# Reshaping an antibody interface against ClpS

The starting design was an antibody Fv set against ClpS, the ATP-dependent Clp protease adapter protein of *Corynebacterium diphtheriae*. Both antibody chains met a patch of target helices and loops. All structures here were computed, and every statement about binding is a prediction drawn from a modeled interface, not a measurement.

Target sequence: MYGATNDVNALGVVLSSSMATPSLDEEMAVEVASSENLPWMCIVWDDPVNLMSYVTYVFQTILGYSKKRATELMMQVHTEGKAVVSSGERDKVEADVKKLHTAGLWATMQQGG

Starting design: VH: QVQLQESGPGLVKPSETLSLTCTVSGFSVSTDHKHWVRQAPGKGLEWLGVILPLEVTFYNTPFTSRLTISVDTSKNQFSLKLSSVTAADTAVYYCARYGSGEKPHWGQGTLVTVSS VL: EIVLTQSPDFQSVTPKEKVTITCRASQSIYRKLHWYQQKPDQSPKLLIKHASTLESGIPSRFSGSGSGTDFTLTINSLEAEDAATYYCQQSLDVPVTFGQGTKLEIK

Predicted starting complex, target first:
Amino acid sequence: MYGATNDVNALGVVLSSSMATPSLDEEMAVEVASSENLPWMCIVWDDPVNLMSYVTYVFQTILGYSKKRATELMMQVHTEGKAVVSSGERDKVEADVKKLHTAGLWATMQQGG
Amino acid sequence: QVQLQESGPGLVKPSETLSLTCTVSGFSVSTDHKHWVRQAPGKGLEWLGVILPLEVTFYNTPFTSRLTISVDTSKNQFSLKLSSVTAADTAVYYCARYGSGEKPHWGQGTLVTVSS
Amino acid sequence: EIVLTQSPDFQSVTPKEKVTITCRASQSIYRKLHWYQQKPDQSPKLLIKHASTLESGIPSRFSGSGSGTDFTLTINSLEAEDAATYYCQQSLDVPVTFGQGTKLEIK
């Protein structure tokens, strides 16, 4: 989640040459510029073989969460089908995804939005 | 295709350690959930424990002091050791493998008799 | 520990009849309930996964239903080869548990 200060300070309008209406182009450009500056997210998906105690353990040991926070994220995966379990720069999030794959969890990454 | 085969002694003396190996073909043992289940003659299925990726183990409560499950990735095997056995440990022992998105695979089972 | 209680423990049934076996969990296990068939001297065979999904190669006379705490295995037109012991099993959390089993015999 980034403010407009990193974007274009005419507020992110320069991203598309096809946009003719200034207010719509500015909103879309700001949205696109904000999207380009957003952190990456590591998403863990519910997998039918997931055991609650193991997922909690992985979030604690691999991602460094407290038991309370790991349990909250695990419950979100189980009840909502997925959870964002880490975010940040691409290299960090990619490393987290790889660690989760080694632990046997279904994990993906995407840039924020 | 995926096959699991239990191996080990069929007769174990009381107070000794029951030791079984499950040999897996078709998949790597490092990424799957690897279970041991047993069934005493004429009785139901009893889950013993699991070894998960990163060699994380969970054991059924009655067995936590006697049971060790381990994996040997180089041989594509996982093993069970149950110490201090008694006649109550006489059972058919099954290994089973659960992979993400796949059906479970079970070995054919091996009878272990605990007797003098 | 999640306890699974099956009903009935034993049933003797006539071929072609509909058979219903129930499994009740001591707490919600959502849809993480599976049904196995075991014939004498054989390893358990998965029939139904995730409460209601028929495993590949299993005859369509088998079906499963339920969620939460109450689950049902149905055999719509019993065949002689369906004589076996049936187990439910939960995969929500450790320890993994099975129901006590339901033995079906064919008259």
């Amino acid at each position: 989640m980034y403010g407009a200060t990193n974007d274009v300070n005419a507020l992110g309008v320069v991203l598309s040459s096809s946009m003719a209406t200034p207010s719509l182009d500015e909103e879309m450009a700001v949205e696109v510029a904000s999207s380009e500056n957003l952190p990456w997210m590591c998403i863990v998906w519910d997998d039918p073989v997931n055991l609650m105690s193991y997922v909690t353990y992985v979030f604690q040991t691999i991602l460094g969460y407290s038991k309370k926070r790991a349990t909250e994220l695990m419950m979100q995966v189980h009840t909502e089908g997925k959870a964002v379990v880490s975010s940040g720069e691409r290299d960090k999030v990619e490393a987290d995804v790889k660690k989760l794959h080694t632990a046997g969890l279904w994990a993906t990454m995407q840039q924020g939005g | 295709q995926v096959q699991l085969q239990e191996s080990g002694p069929g007769l174990v003396k009381p107070s000794e350690t029951l030791s079984l190996t499950c040999t897996v073909s078709g998949f790597s043992v490092s990424t799957d959930h690897k279970h041991w289940v047993r069934q005493a003659p004429g009785k139901g299925l009893e889950w013993l424990g699991v070894i998960l990726p990163l060699e994380v183990t969970f054991y059924n409560t009655p067995f936590t002091s006697r049971l060790t499950i381990s994996v040997d990735t180089s041989k594509n095997q996982f093993s069970l050791k149950l110490s201090s056995v008694t006649a109550a440990d006489t059972a058919v022992y099954y290994c089973a493998r659960y992979g993400s998105g796949e059906k479970p695979h079970w070995g054919q089972g091996t009878l272990v008799t605990v007797s003098s | 520990e999640i306890v699974l209680t099956q009903s009935p423990d034993f049933q003797s049934v006539t071929p072609k009849e509909k058979v219903t076996i129930t499994c009740r969990a001591s707490q919600s296990i959502y849809r993480k309930l599976h049904w196995y068939q075991q014939k004498p001297d054989q390893s358990p065979k998965l029939l139904i996964k995730h409460a209601s999904t028929l495993e590949s190669g299993i005859p369509s006379r088998f079906s499963g239903s339920g969620s939460g705490t109450d689950f049902t295995l149905t055999i719509n037109s019993l065949e002689a080869e369906d004589a076996a012991t049936y187990y439910c099993q939960q995969s929500l959390d450790v320890p993994v548990t099975f129901g006590q089993g339901t033995k079906l015999e064919i008259k």

Numbering is sequential along each chain. Heavy-chain L52, P53, V56 and F58 gathered around Y54 on a target helix, while heavy-chain H33 lay against V49 and L51 in the preceding target loop. Light-chain K32 formed a salt bridge with target D46, and light-chain L92 and D93 hydrogen-bonded to the start of the helix, at target M52 and S53. This design served as the first lead.

## Round 1: heavy-chain L52S

Heavy-chain L52S left predicted binding about the same, so the current lead stayed. Serine touched target Y54 as leucine had, suggesting that this contact did not need a large hydrophobic side chain.

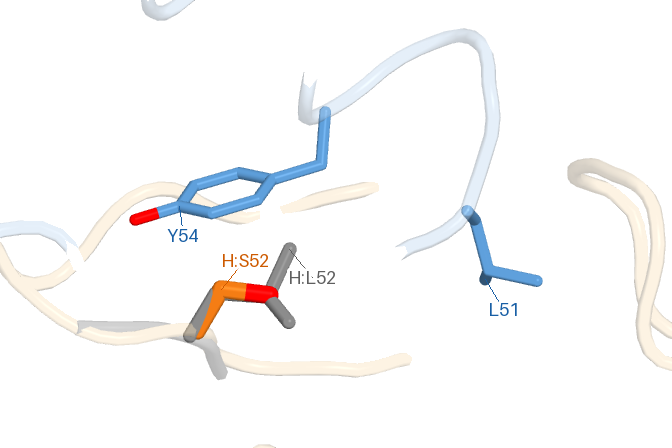
Heavy-chain L52S is shown with the old side chain in gray, the new one in orange, and target L51 and Y54 in blue. Only one of the repeated predictions is pictured each time, with dashes for its possible hydrogen bonds; the text follows the consensus of the predictions, so the two can differ.

## Round 2: heavy-chain P53V + L54H, light-chain L92V

With heavy-chain P53V + L54H and light-chain L92V, predicted binding was far weaker. The original heavy-chain pair had covered target Y54, T102 and A103, and the light-chain leucine had met target M52 and H78. The variant could not be placed reliably, so its contacts offered no explanation.

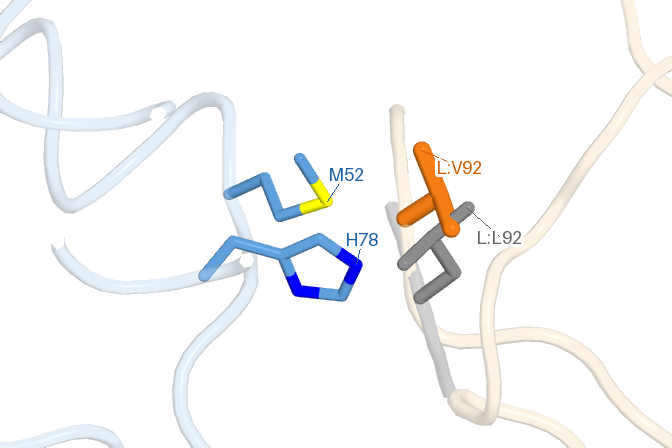
Light-chain L92V is shown beside target M52 and H78.

## Round 3: light-chain L92M

Light-chain L92M weakened predicted binding. Methionine still touched target M52 but lost leucine's backbone hydrogen bond to it, along with the contact to target H78. Neighboring light-chain D93 also lost its bonds to the target backbone. The longer side chain may have nudged the loop away from the start of the helix.

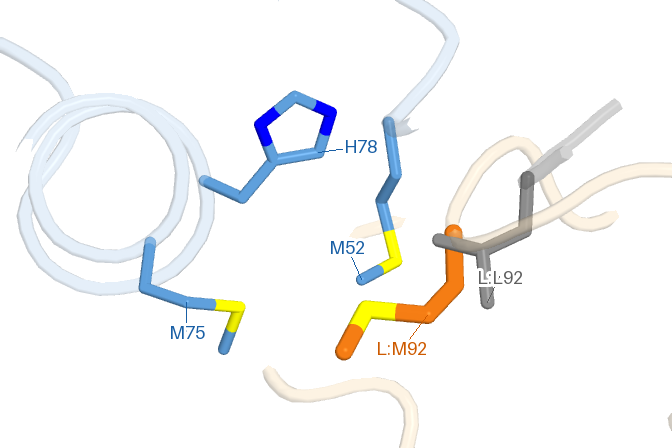
Light-chain L92M appears with target M52, M75 and H78.

## Round 4: heavy-chain G101N, light-chain S91W + D93I

Predicted binding became much weaker with heavy-chain G101N and light-chain S91W + D93I, and no dependable model of the complex emerged. Isoleucine cannot reproduce aspartate's side-chain hydrogen bonding near target M52 and S53, and tryptophan may have crowded the target loop, but neither replacement was tested alone.

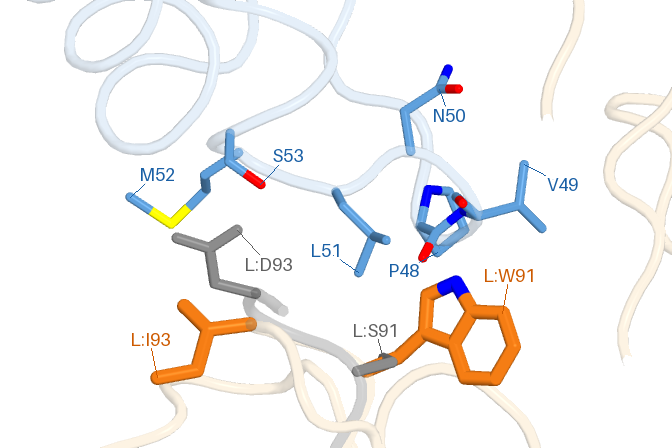
Light-chain S91W + D93I are drawn along target P48 through S53.

## Round 5: heavy-chain H33F + S100V

Heavy-chain H33F + S100V gave stronger predicted binding and became the current lead. Where histidine had touched target V49 and L51, phenylalanine reached V49, Y54 and G104. Valine exchanged serine's hydrogen bond to target D47 for contact with target L105 and W106. Burying more nonpolar surface plausibly helped, though the credit belongs to the pair.

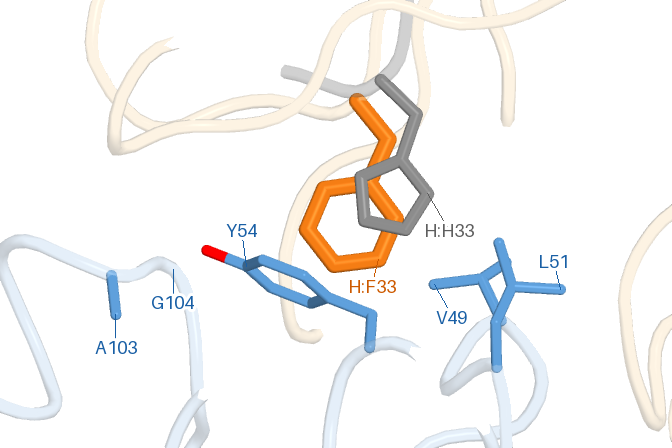
Heavy-chain H33F is shown among target V49, L51, Y54, A103 and G104.

## Round 6: heavy-chain E55G, light-chain V94P

Combining heavy-chain E55G with light-chain V94P made predicted binding weaker. Heavy-chain position 55 had no lasting target contact in either form, and proline touched target L51 as valine had. Hydrogen bonds to target D47 and H78 disappeared elsewhere, perhaps because glycine and proline altered the shapes the loops could adopt.

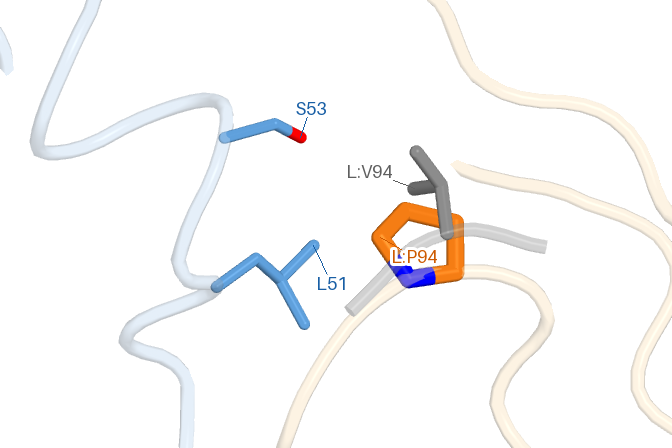
Light-chain V94P appears near target L51 and S53.

## Round 7: light-chain S91M

Light-chain S91M strengthened predicted binding and was carried forward. Serine's hydrogen bond to the backbone of target P48 was lost, and methionine only grazed target P48, N50 and L51. These contacts do not explain the gain, although a flexible nonpolar side chain might have filled spare space.

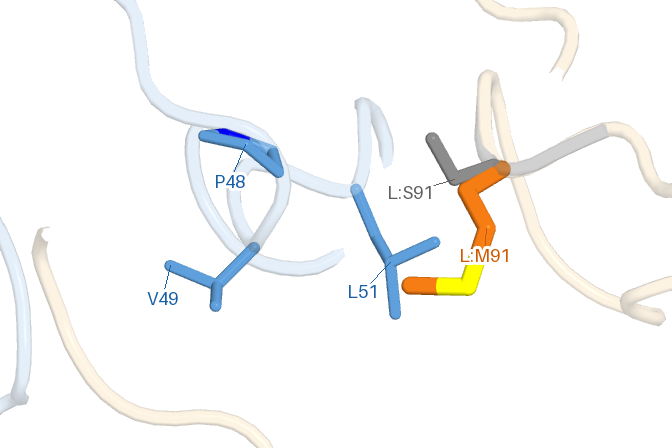
Light-chain S91M is shown with target P48, V49 and L51.

## Round 8: heavy-chain V100T, light-chain Y30I

After heavy-chain V100T and light-chain Y30I, predicted binding was essentially unchanged, and neither was kept. Threonine left target L105 and W106, touching target L24 and hydrogen-bonding to the G104 backbone instead. Isoleucine met target H78, whereas tyrosine had rested on M75 and T79.

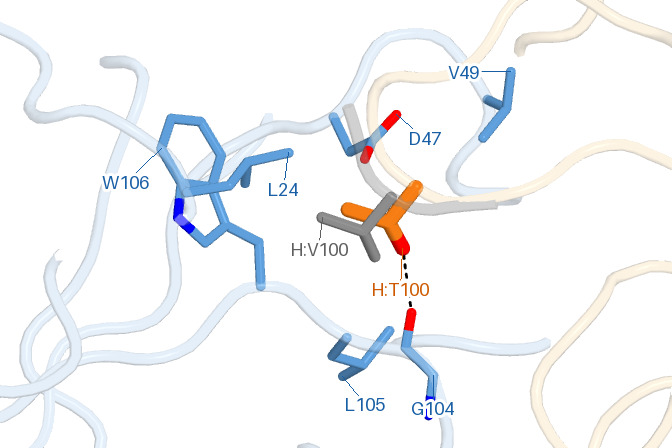
Heavy-chain V100T is drawn with target L24, D47, V49, G104, L105 and W106.

## Round 9: heavy-chain P53W

Heavy-chain P53W led to weaker predicted binding. Tryptophan kept contact with target Y54 and A103 and added G104, but the backbone hydrogen bond to Y54 vanished. Heavy-chain F33 also lost target Y54 and G104, suggesting that the bulky ring competed with its neighbor for room.

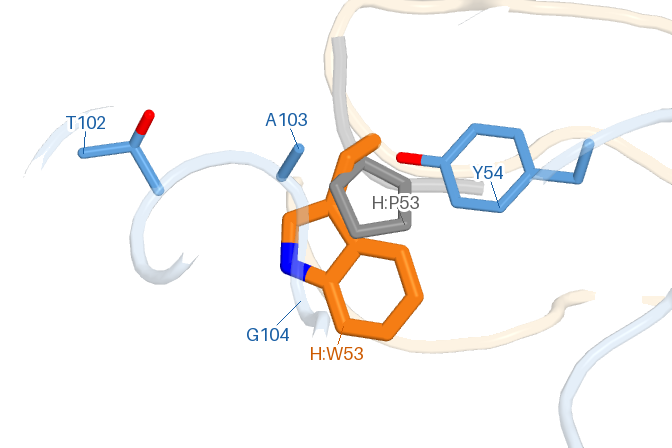
Heavy-chain P53W appears beside target Y54, T102, A103 and G104.

## Round 10: heavy-chain T31Y, light-chain M91L + V96L

Predicted binding was slightly weaker with heavy-chain T31Y and light-chain M91L + V96L. Tyrosine touched target T102 just as threonine had, and both leucines, like the residues they replaced, only skimmed the loop around target L51. Such similar contacts point to no clear cause.

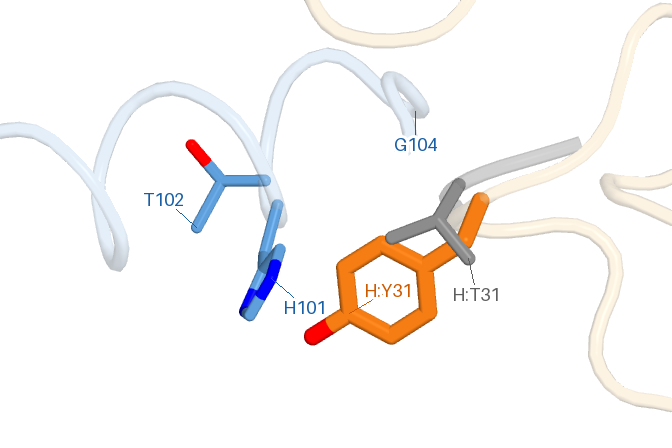
Heavy-chain T31Y is shown near target H101, T102 and G104.

## Round 11: heavy-chain Y98L

Heavy-chain Y98L made little difference to predicted binding and was not retained. Tyrosine had rested against target V49, which leucine scarcely reached. Either that contact mattered little or shifts elsewhere made up for it.

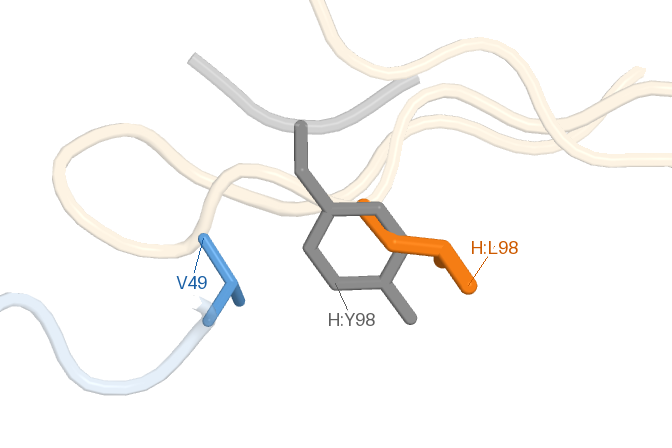
Heavy-chain Y98L is drawn with target V49.

## Round 12: heavy-chain Y98L, light-chain K32N + H50I

Joining heavy-chain Y98L to light-chain K32N + H50I weakened predicted binding. Leucine lost touch with target V49, while isoleucine preserved the contact with target P48. The short, neutral asparagine gave up lysine's salt bridge to target D46 and its hold on target H78. Since the heavy-chain replacement was neutral alone, the light-chain pair was the likelier cause.

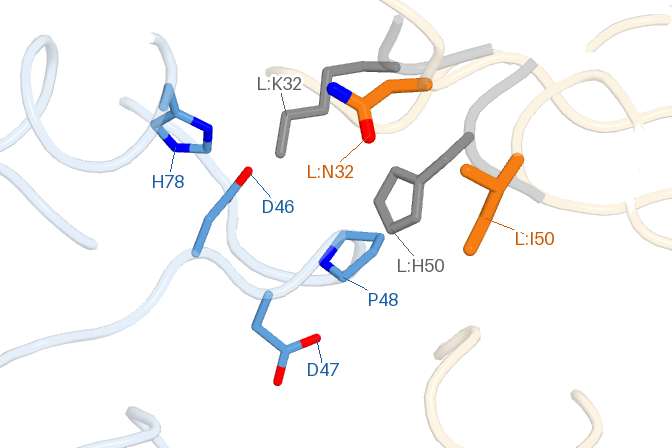
Light-chain K32N + H50I appear with target D46, D47, P48 and H78.

## Round 13: heavy-chain L52S + G99A, light-chain Y30F

Heavy-chain L52S + G99A with light-chain Y30F produced far stronger predicted binding, and all three entered the current lead. Their own contacts hardly changed: serine stayed on target Y54, alanine brushed target V49, and phenylalanine kept tyrosine's place on target M75 and T79.

Nearby, heavy-chain L54 gained target T102 and A103, and heavy-chain F58 gained target Y54 as heavy-chain P53 let go of it. The loop may have settled into a better fit. The serine replacement had been neutral on the starting design, and no single change can be credited here.

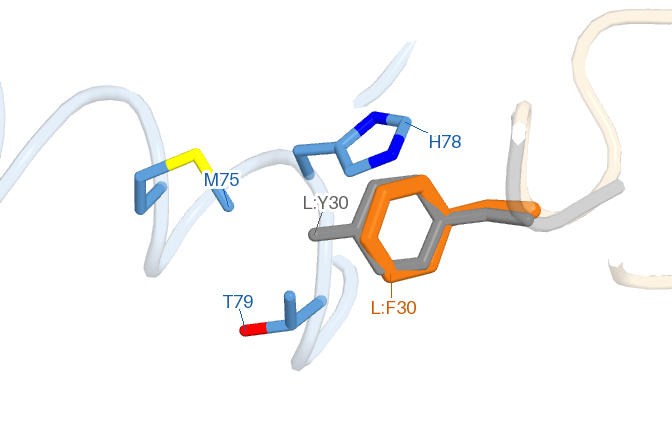
Light-chain Y30F is shown beside target M75, H78 and T79.

## Round 14: heavy-chain F33L + P53G + F58T

With heavy-chain F33L + P53G + F58T, predicted binding was weaker. Leucine retained target V49 and N50 but not Y54 or G104. Glycine lost target A103, and threonine lost target S53 and Y54. Together, the smaller residues probably left too much of this surface uncovered.

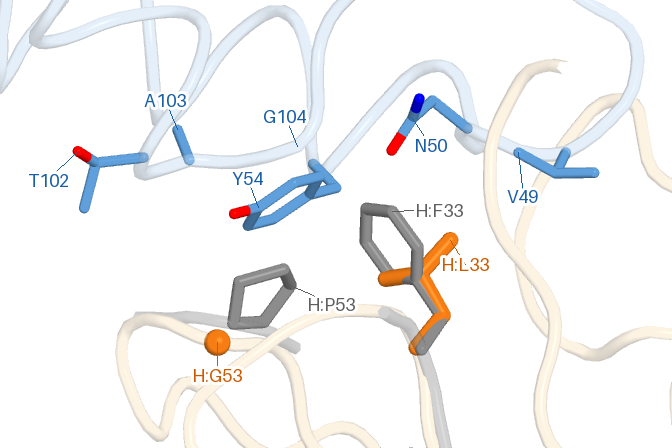
Heavy-chain F33L + P53G are drawn with target V49, N50, Y54 and T102 through G104.

## Round 15: heavy-chain V100T

Heavy-chain V100T on its own probably weakened predicted binding, and valine stayed. Threonine kept the contacts with target D47 and W106 and added hydrogen bonds to D47 and the target G104 backbone. Those bonds may not have repaid the cost of taking a hydroxyl out of water.

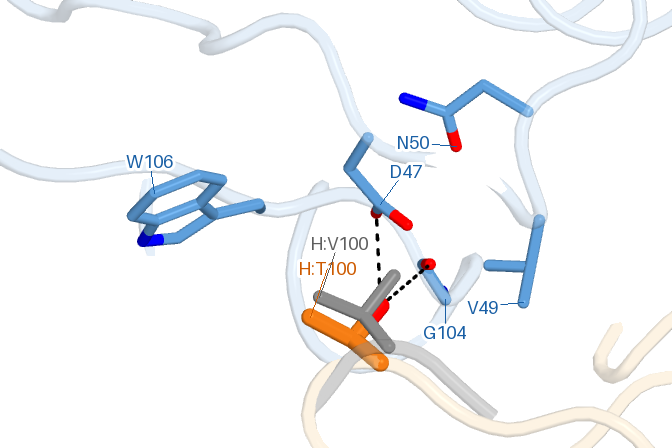
Heavy-chain V100T appears among target D47, V49, N50, G104 and W106.

## Round 16: light-chain K32Y + H50V

Predicted binding held about level with light-chain K32Y + H50V, leaving the current lead in place. Tyrosine replaced the salt bridge to target D46 with a hydrogen bond and packing, and still engaged target H78. Valine touched target P48 where histidine had touched D47. A positive charge therefore seemed dispensable in this pairing.

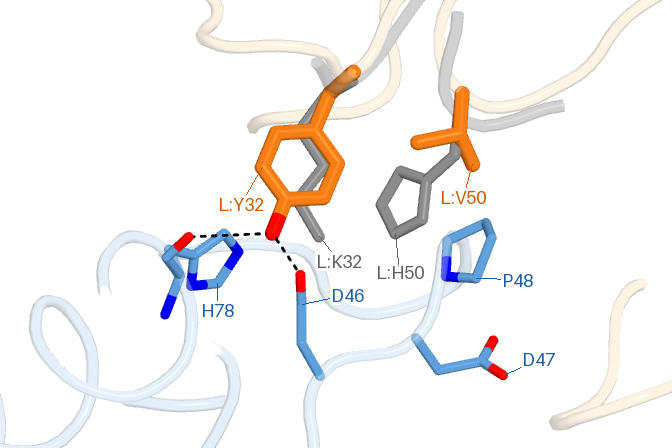
Light-chain K32Y + H50V are shown with target D46, D47, P48 and H78.

## The resulting design

The best design came from round 13, with far stronger predicted binding than the start and a confidently modeled interface. It carried heavy-chain H33F + L52S + G99A + S100V and light-chain Y30F + S91M.

Final design: VH: QVQLQESGPGLVKPSETLSLTCTVSGFSVSTDFKHWVRQAPGKGLEWLGVISPLEVTFYNTPFTSRLTISVDTSKNQFSLKLSSVTAADTAVYYCARYAVGEKPHWGQGTLVTVSS VL: EIVLTQSPDFQSVTPKEKVTITCRASQSIFRKLHWYQQKPDQSPKLLIKHASTLESGIPSRFSGSGSGTDFTLTINSLEAEDAATYYCQQMLDVPVTFGQGTKLEIK

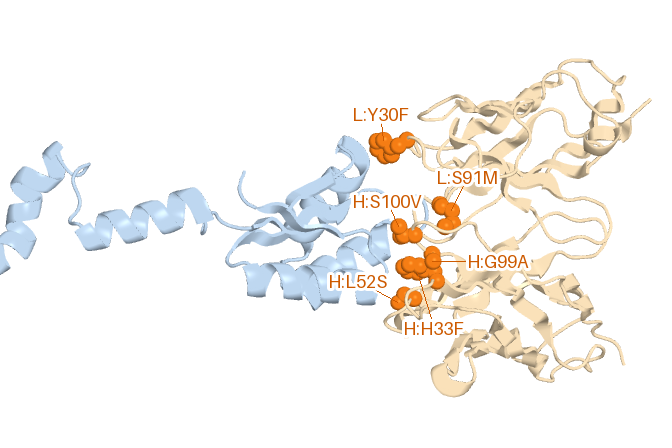
The whole complex is shown with the target in pale blue, the binder in pale orange, and side chains that differ from the start as orange spheres.

## What ClpS wants from a binder

The predictions favored nonpolar cover over target V49, Y54, T102 and A103, supplied by aromatic heavy-chain F33 and F58 together with heavy-chain P53, L54 and V56. Small residues sufficed at heavy-chain 52 and 99. At heavy-chain 100, beside target W106, valine was probably preferable to threonine.

Across the interface, they favored methionine at light-chain 91, which ended up against target V49 and L51, and light-chain L92 and D93 hydrogen-bonding to target M52 and S53. Light-chain 32 appeared to need enough reach to bond with target D46 and touch H78, as lysine and tyrosine did. The best design also laid light-chain F30 on target M75 and T79, though its contribution was never isolated.

The predictions argued against tryptophan at heavy-chain 53 and methionine at light-chain 92. With less certainty, because the replacements came in groups, they also discouraged shrinking the heavy-chain rings around target Y54 or removing the polar partners of target D46 and S53.